# Reshaping a nanobody interface, side chain by side chain

The target is a gamma-butyrobetaine hydroxylase-like N-terminal domain-containing protein from Betaproteobacteria.

Target sequence: MSAAPGRSQASSHRSPQGEGTPVSADAVHPVDIVHHQASGQLDIGWSDGLQASMSSRDLRCACRCAACVKLRRDGLGPTPPATTRMTELHPVGEFGLQLCFDDGHDRGIYPWPYLRELSSTLASEA

Starting nanobody: EVQLVESGGGLVQAGGSLRLSCVASGIRFSIFNTAWYRQPPGNERDWVATIEIVYTEYADSVKGRFTVSRDNAKNTLYLQMNSLEPEDTATYYCWDGYHGIWGQGTLVTVSS

Predicted structure:
Amino acid sequence: MSAAPGRSQASSHRSPQGEGTPVSADAVHPVDIVHHQASGQLDIGWSDGLQASMSSRDLRCACRCAACVKLRRDGLGPTPPATTRMTELHPVGEFGLQLCFDDGHDRGIYPWPYLRELSSTLASEA
Amino acid sequence: EVQLVESGGGLVQAGGSLRLSCVASGIRFSIFNTAWYRQPPGNERDWVATIEIVYTEYADSVKGRFTVSRDNAKNTLYLQMNSLEPEDTATYYCWDGYHGIWGQGTLVTVSS
């Protein structure tokens, strides 16, 4: 079991190790990240209190890798099905996450500022 | 019924301006993969501009002259076209790539 020792918020203040270099005390950063494999949701808790839950389909549609940019310019996609699932996520240094999907697409790098904008936009869509 | 409907096209003299609108009905416009395209008389559809959550992009031929925007409350996508040139003559289409839906197009004719 990944007995996350108590959950990160209690014992670690964990964010990227450079995060404490608080040249910007108002910089928003992630404090909690959970991938729910069964539902395909990615949950991010942000330092300013925003809690976001984003679907795999929305994240796949939001990919900004060069191939996806070309698909958009050509009017060919990405148009993933509602059943799309994220299969893996990997940290990319301090910059963000690499997200991998069940369609085999694994080239998407999602910087933290981008994930924050997605989080904000999706939370306000109601 | 689900559809995208463009409007605002017409005849304009070179140097003029037009604003196109694209209203979605039956669905909410996606916040992902929305864009404008144009098809000059002849046949190839060309990409014009993309608007997404955090950024916009423009084809080189329109950069600085065209501006894309959206109004979520009105479920509407806009294309502001300034400094129009005869080569901008085309049928303009909006696209929602999340839902895979095209509009039916609005004709813009720029006369010299």

All structures and binding effects here are computed estimates that experiments would have to confirm.

## Side chains across the three CDR loops

The first candidate is G97H, in the binder's CDR3 (numbering is sequential along each chain). Predicted binding verdict: worsened. Histidine puts a ring where flexible glycine has no side chain, but neither version has a reliable pose to explain the loss. The starting design remains the template, the best design so far, on which each candidate is built.

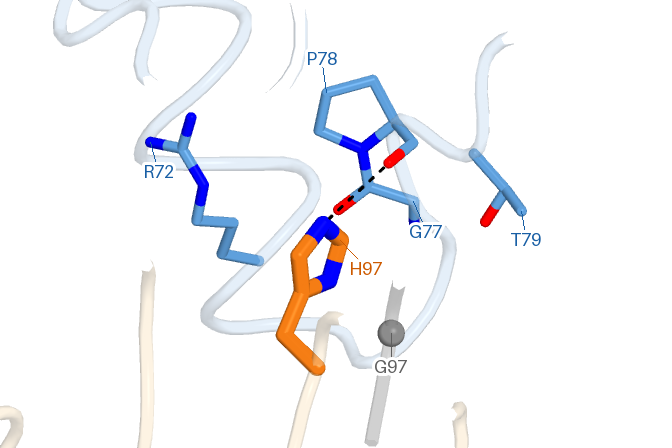
G97H with target Arg72, Gly77, Pro78 and Thr79, the old side chain in gray, the new in orange and the target residues in blue. In every panel, a dashed line is a polar contact in that particular model; only those that persist from model to model count as bonds in the text.

F32Y, in CDR1, is expected to leave the binder holding the target less tightly. The replacement adds a hydroxyl to an aromatic ring. With both poses uncertain, the cost cannot be traced to a contact, and Phe32 stays.

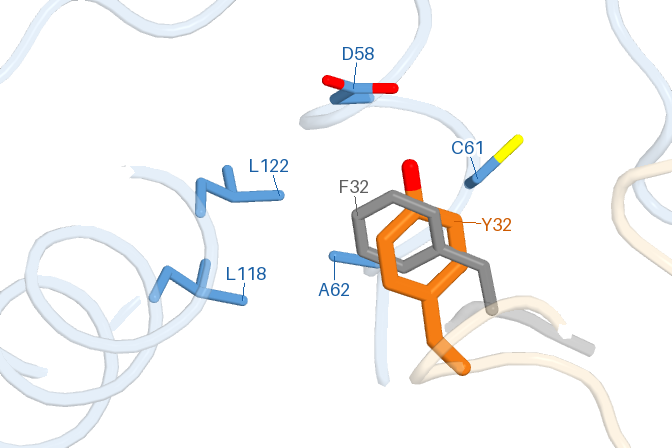
F32Y with target Asp58, Cys61, Ala62, Leu118 and Leu122.

All told, the Y98F variant is predicted to bind more weakly. Here a CDR3 ring loses its hydroxyl, and with it a means of hydrogen bonding, though no partner can be identified. The template keeps Tyr98.

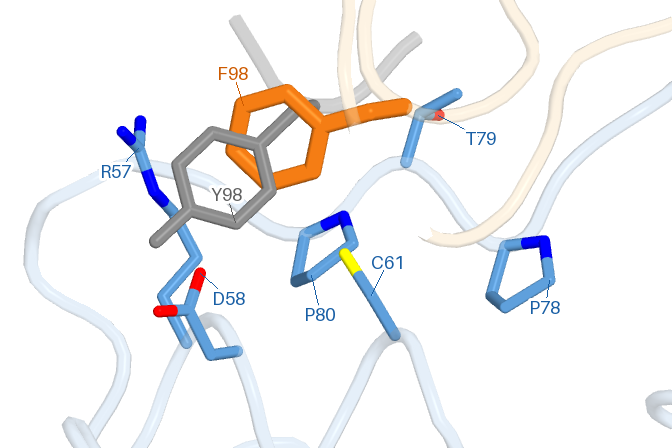
Y98F with target Arg57, Asp58, Cys61 and Thr79.

Next comes I53T, in CDR2. Predicted call: little effect on binding. Threonine keeps isoleucine's branching but is smaller and more polar. The binder's placement remains unsettled, and the replacement is not kept.

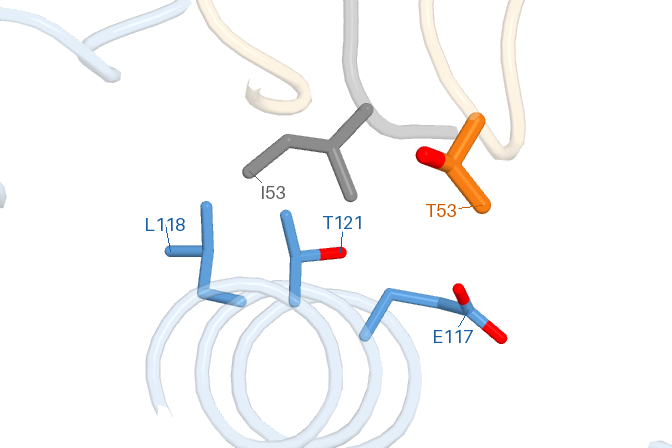
I53T with target Glu117, Leu118 and Thr121.

For E57W, also in CDR2, the computed verdict is worsened binding. A negative charge gives way to a bulky aromatic group, and without a trustworthy pose either change could be responsible.

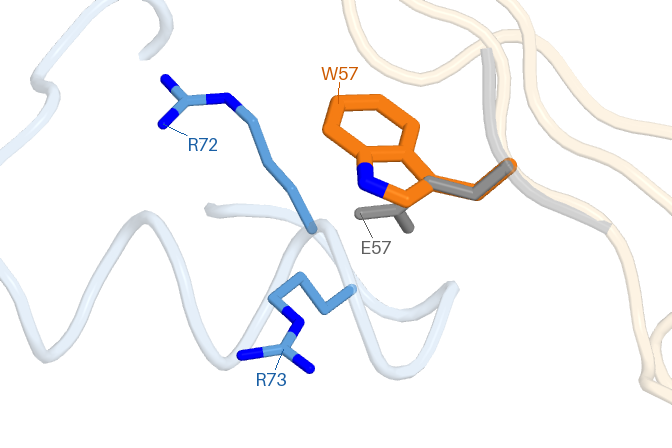
E57W with target Arg72 and Arg73, the old binder laid onto the new pose.

N33R/W95Y probably leaves the binder less tightly bound, by the prediction. It puts a long, positive side chain in CDR1 and a smaller ring in CDR3. The replacements arrive together and yield no dependable contacts, so neither can be singled out. Both are dropped.

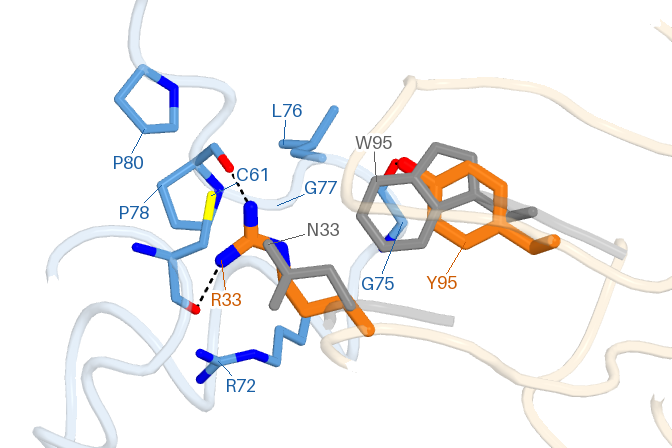
N33R/W95Y with target Cys61, Arg72, Gly75, Gly77 and Pro78.

Overall, the E57Q variant is modelled to bind much as the template does. Glutamine removes the charge while preserving the shape, which hints that bulk is tryptophan's problem here, although the pose is too uncertain to confirm it.

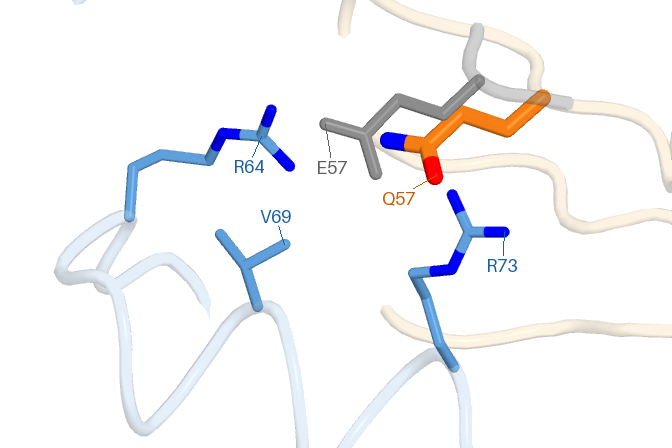
E57Q with target Arg64, Val69 and Arg73.

For E57D, the predicted call is essentially unchanged binding. Aspartate retains the charge on a shorter side chain, and again no clear pose emerges. Glu57 stays in the template.

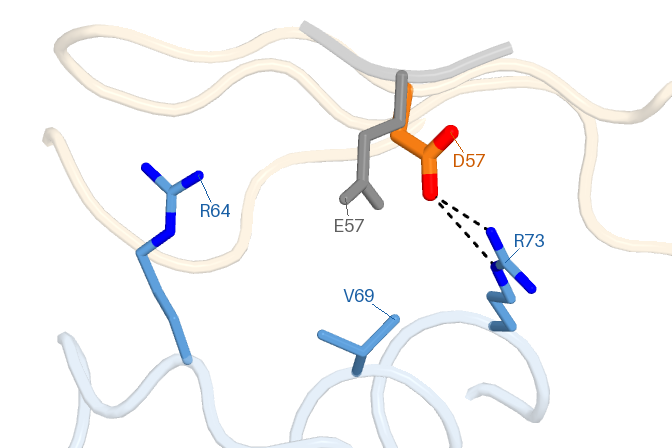
E57D with target Arg64, Val69 and Arg73.

## Positions 53 to 55 of CDR2

Predicted binding verdict for I53L: steady. Leucine moves the branch point while keeping the size and hydrophobic character. There are no reliable contacts to compare, and the starting design is still the template.

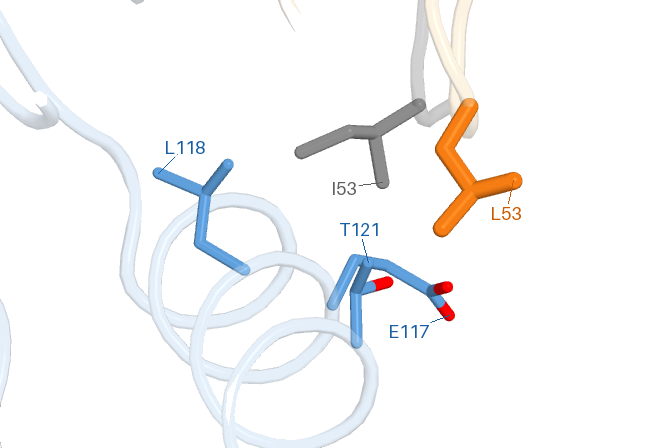
I53L with target Glu117, Leu118 and Thr121.

V54S is expected to leave the binder gripping the target more tightly. The complex now has a credible pose, in which binder Ser54 hydrogen bonds to target Glu117. Valine's side chain cannot make that bond, so a small hydroxyl donor plausibly suits this acidic neighbor better. This candidate becomes the template.

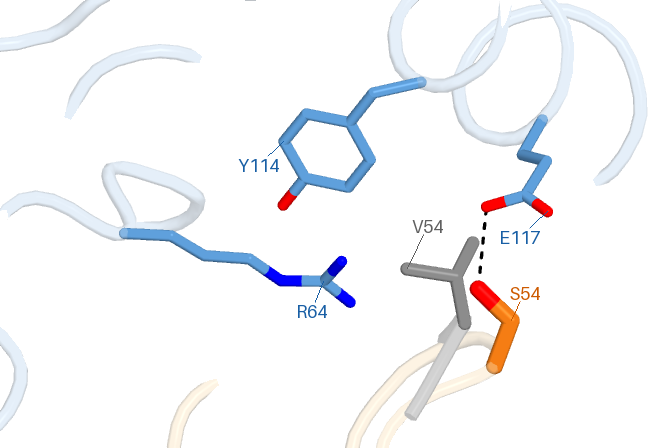
V54S with target Arg64, Tyr114 and Glu117.

All told, the I53L/Y55R variant is predicted to bind more strongly. Binder Leu53 keeps isoleucine's packing against target Glu117, Leu118 and Thr121 and also reaches Tyr114. Binder Arg55 rests against target Arg64, as tyrosine does, but brings like charges together, while binder Asn33 loses contact with target Cys61.

Broader packing may outweigh those apparent costs. However, I53L alone makes little difference in the starting design and Y55R is untested alone, so neither earns sole credit. Both enter the template.

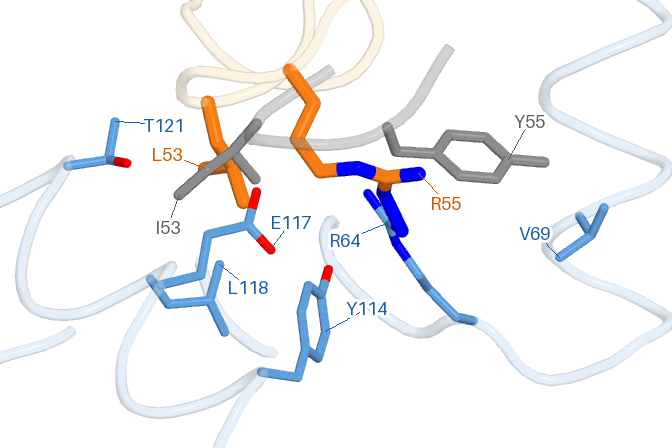
I53L/Y55R with target Arg64, Tyr114, Glu117, Leu118 and Thr121.

## CDR1 and CDR3 against the target helices

Now consider I31P. Predicted call: reduced binding. In CDR1, Ile31 lies against target Thr121, Leu122 and Glu125, whereas proline reaches only Thr121. Its compact ring probably covers too little of the helix, and it also constrains the loop. New packing between binder Tyr37 and target Arg73 does not appear to compensate, so Ile31 stays.

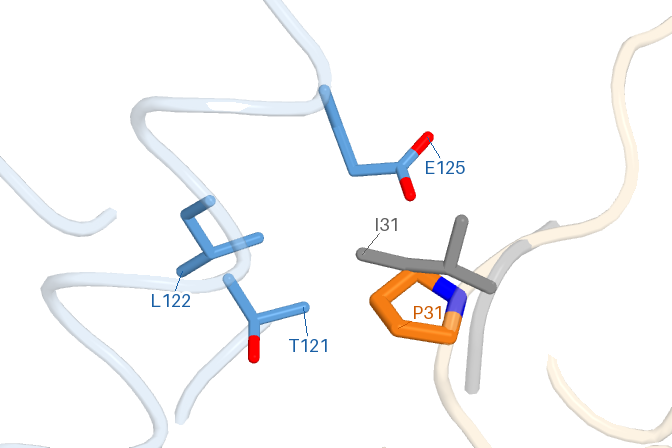
I31P with target Thr121, Leu122 and Glu125.

The computed verdict for Y98F, on the current template, is greatly worsened binding. Binder Tyr98 packs against target Arg57, Asp58 and Cys61, hydrogen bonds to Asp58 and bonds through its backbone to Arg57. Phenylalanine keeps only the packing with Arg57 and Cys61, although binder Asn33 regains contact with Cys61. The hydroxyl likely anchors this part of CDR3 to Asp58, and Tyr98 is retained.

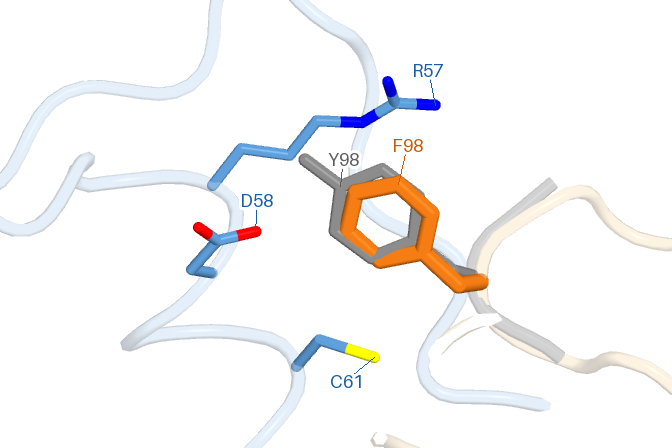
Y98F with target Arg57, Asp58 and Cys61.

S30R probably leaves the binder more tightly bound, according to the model. Ser30, in CDR1, has no consistent partner, but arginine forms salt bridges with target Asp58 and Glu125 and lies against the latter. The backbone of binder Ile31 also gains a hydrogen bond to Glu125, while binder Phe32 loses touch with target Leu118. Length and positive charge seem to put an idle position to use between acidic residues. Arg30 joins the template.

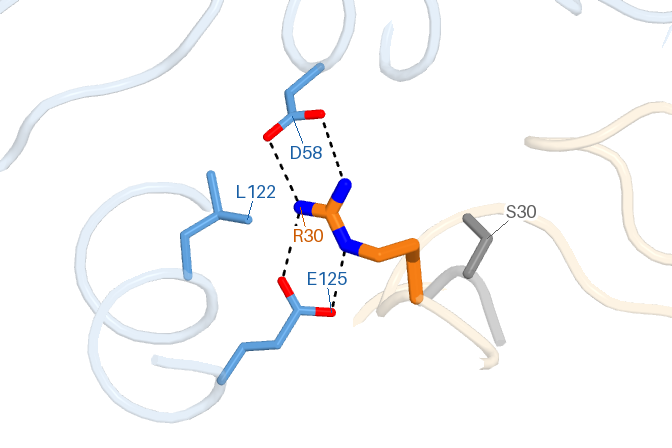
S30R with target Asp58, Leu122 and Glu125.

On balance, the F32I variant is predicted to bind more weakly. Both side chains touch target Asp58, Cys61, Ala62 and Leu122, so the local partners do not explain the result. Elsewhere, target Glu125 loses its packing with binder Arg30 and its bond to the Ile31 backbone, and binder Tyr37 loses a bond to the backbone of target Arg73.

There are gains too: binder Asn33 meets target Cys61 and bonds to the backbone of Pro78, and binder Glu52 bonds to target Tyr114. The smaller side chain may let the binder settle into a less favorable position. Phe32 stays.

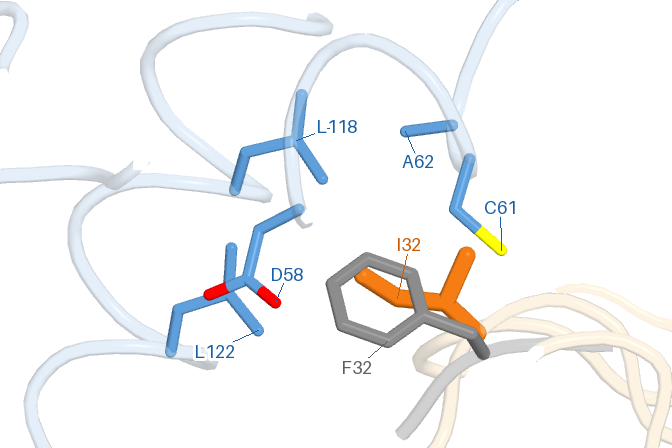
F32I with target Asp58, Cys61, Ala62, Leu118 and Leu122.

## Around target Arg72 and the adjoining loop

The next candidate is N33S, in CDR1. Predicted call: enhanced binding. Serine, like asparagine, sits against target Arg72, and the differences lie elsewhere. Binder Tyr37, in the framework, now packs against target Asp74, and binder Trp95 hydrogen bonds to the backbone of target Gly75. A shorter side chain may let these residues approach more closely. Ser33 is carried forward.

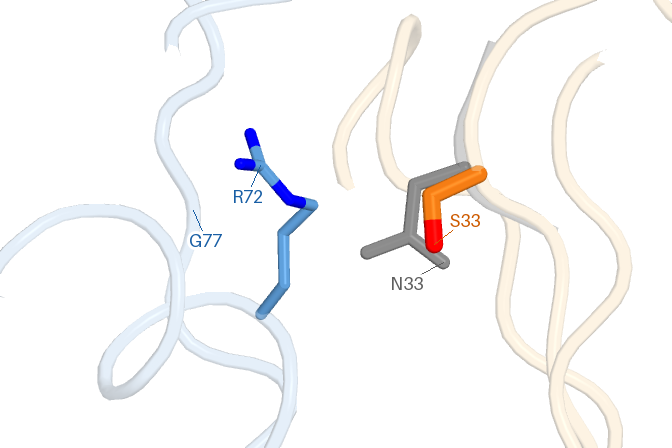
N33S with target Arg72 and Gly77.

Predicted binding verdict for G97D: sharply worsened. In the template, the backbone of Gly97 hydrogen bonds to target Thr79, but with aspartate the binder can no longer be placed reliably. Since histidine also fares worse here, CDR3 may depend on glycine's small size or backbone freedom. Gly97 stays.

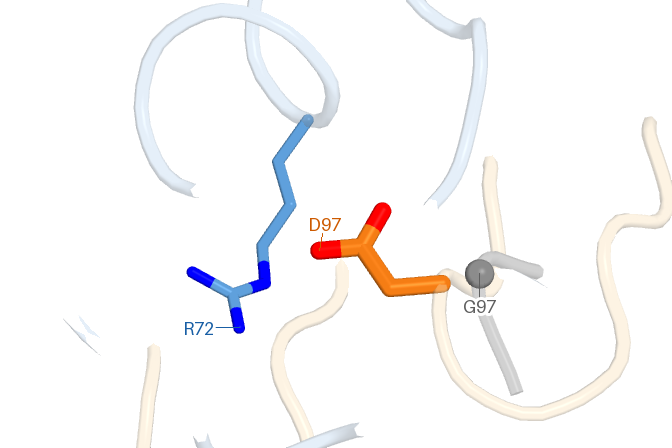
G97D with target Arg72.

## CDR1 between target Asp58 and Glu125

R30P/F32Y is expected to leave the binder holding the target far less tightly. No dependable pose remains. Proline cannot reproduce the salt bridges from binder Arg30 to target Asp58 and Glu125, and tyrosine adds a hydroxyl where binder Phe32 meets the largely nonpolar target residues Cys61, Ala62 and Leu122. F32Y alone is unfavorable in the starting design, but its share of this loss is unknown. Neither replacement is kept.

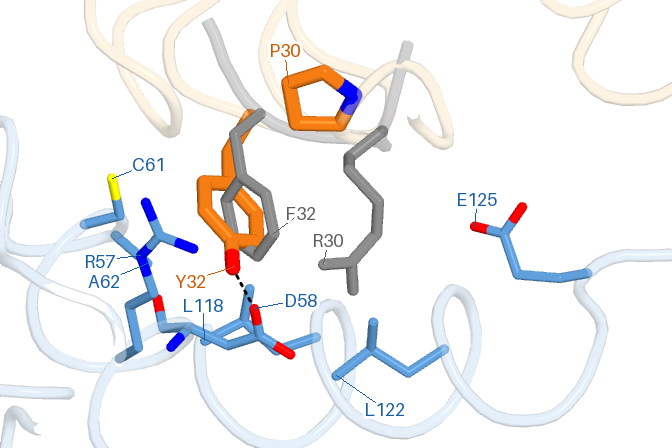
R30P/F32Y with target Asp58, Cys61, Ala62, Leu122 and Glu125.

## The whole interface

The best design carries S30R/N33S/I53L/V54S/Y55R. It is predicted to bind far better than the starting nanobody, with a confidently modelled interface.

Final sequence: EVQLVESGGGLVQAGGSLRLSCVASGIRFRIFSTAWYRQPPGNERDWVATIELSRTEYADSVKGRFTVSRDNAKNTLYLQMNSLEPEDTATYYCWDGYHGIWGQGTLVTVSS

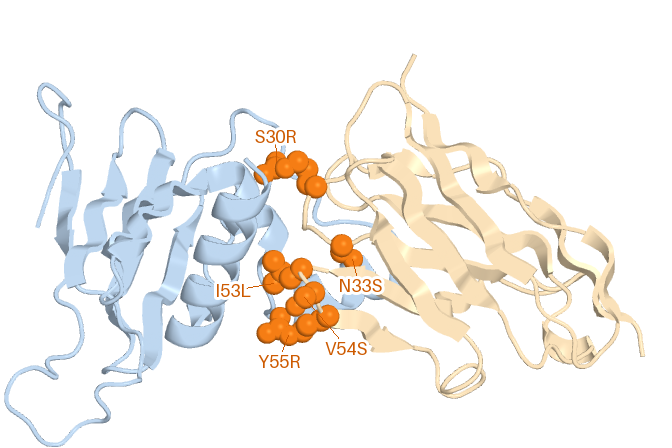
The final complex, with the target in pale blue, the binder in pale orange and side chains that differ from the start as orange spheres.

Against the target's helices, the predictions favor hydrophobic packing bordered by polar contacts. Binder Ile31 and Phe32 cover the surface around target Leu122, and binder Leu53 reaches from target Tyr114 to Thr121. Position 30 benefits from a long, positive side chain between target Asp58 and Glu125, while position 98 calls for tyrosine, whose hydroxyl can bond to Asp58.

Around target Arg72 and the adjoining loop, the predictions favor small residues, serine at 33 and glycine at 97, alongside the binder's aromatic Tyr37, Trp47, Trp95 and Trp102. In CDR2, Glu52, Arg55 and Glu57 form salt bridges with target Arg64, Glu117 and Arg73, respectively, though Arg55 remains near the like charge of Arg64. Serine is preferred to valine at 54, even though its bond to Glu117 is not among the final contacts.

The predictions argue against proline at 31, isoleucine or tyrosine at 32 and tryptophan at 57. Among single replacements, they weigh most heavily against placing aspartate at 97 or removing the hydroxyl of Tyr98.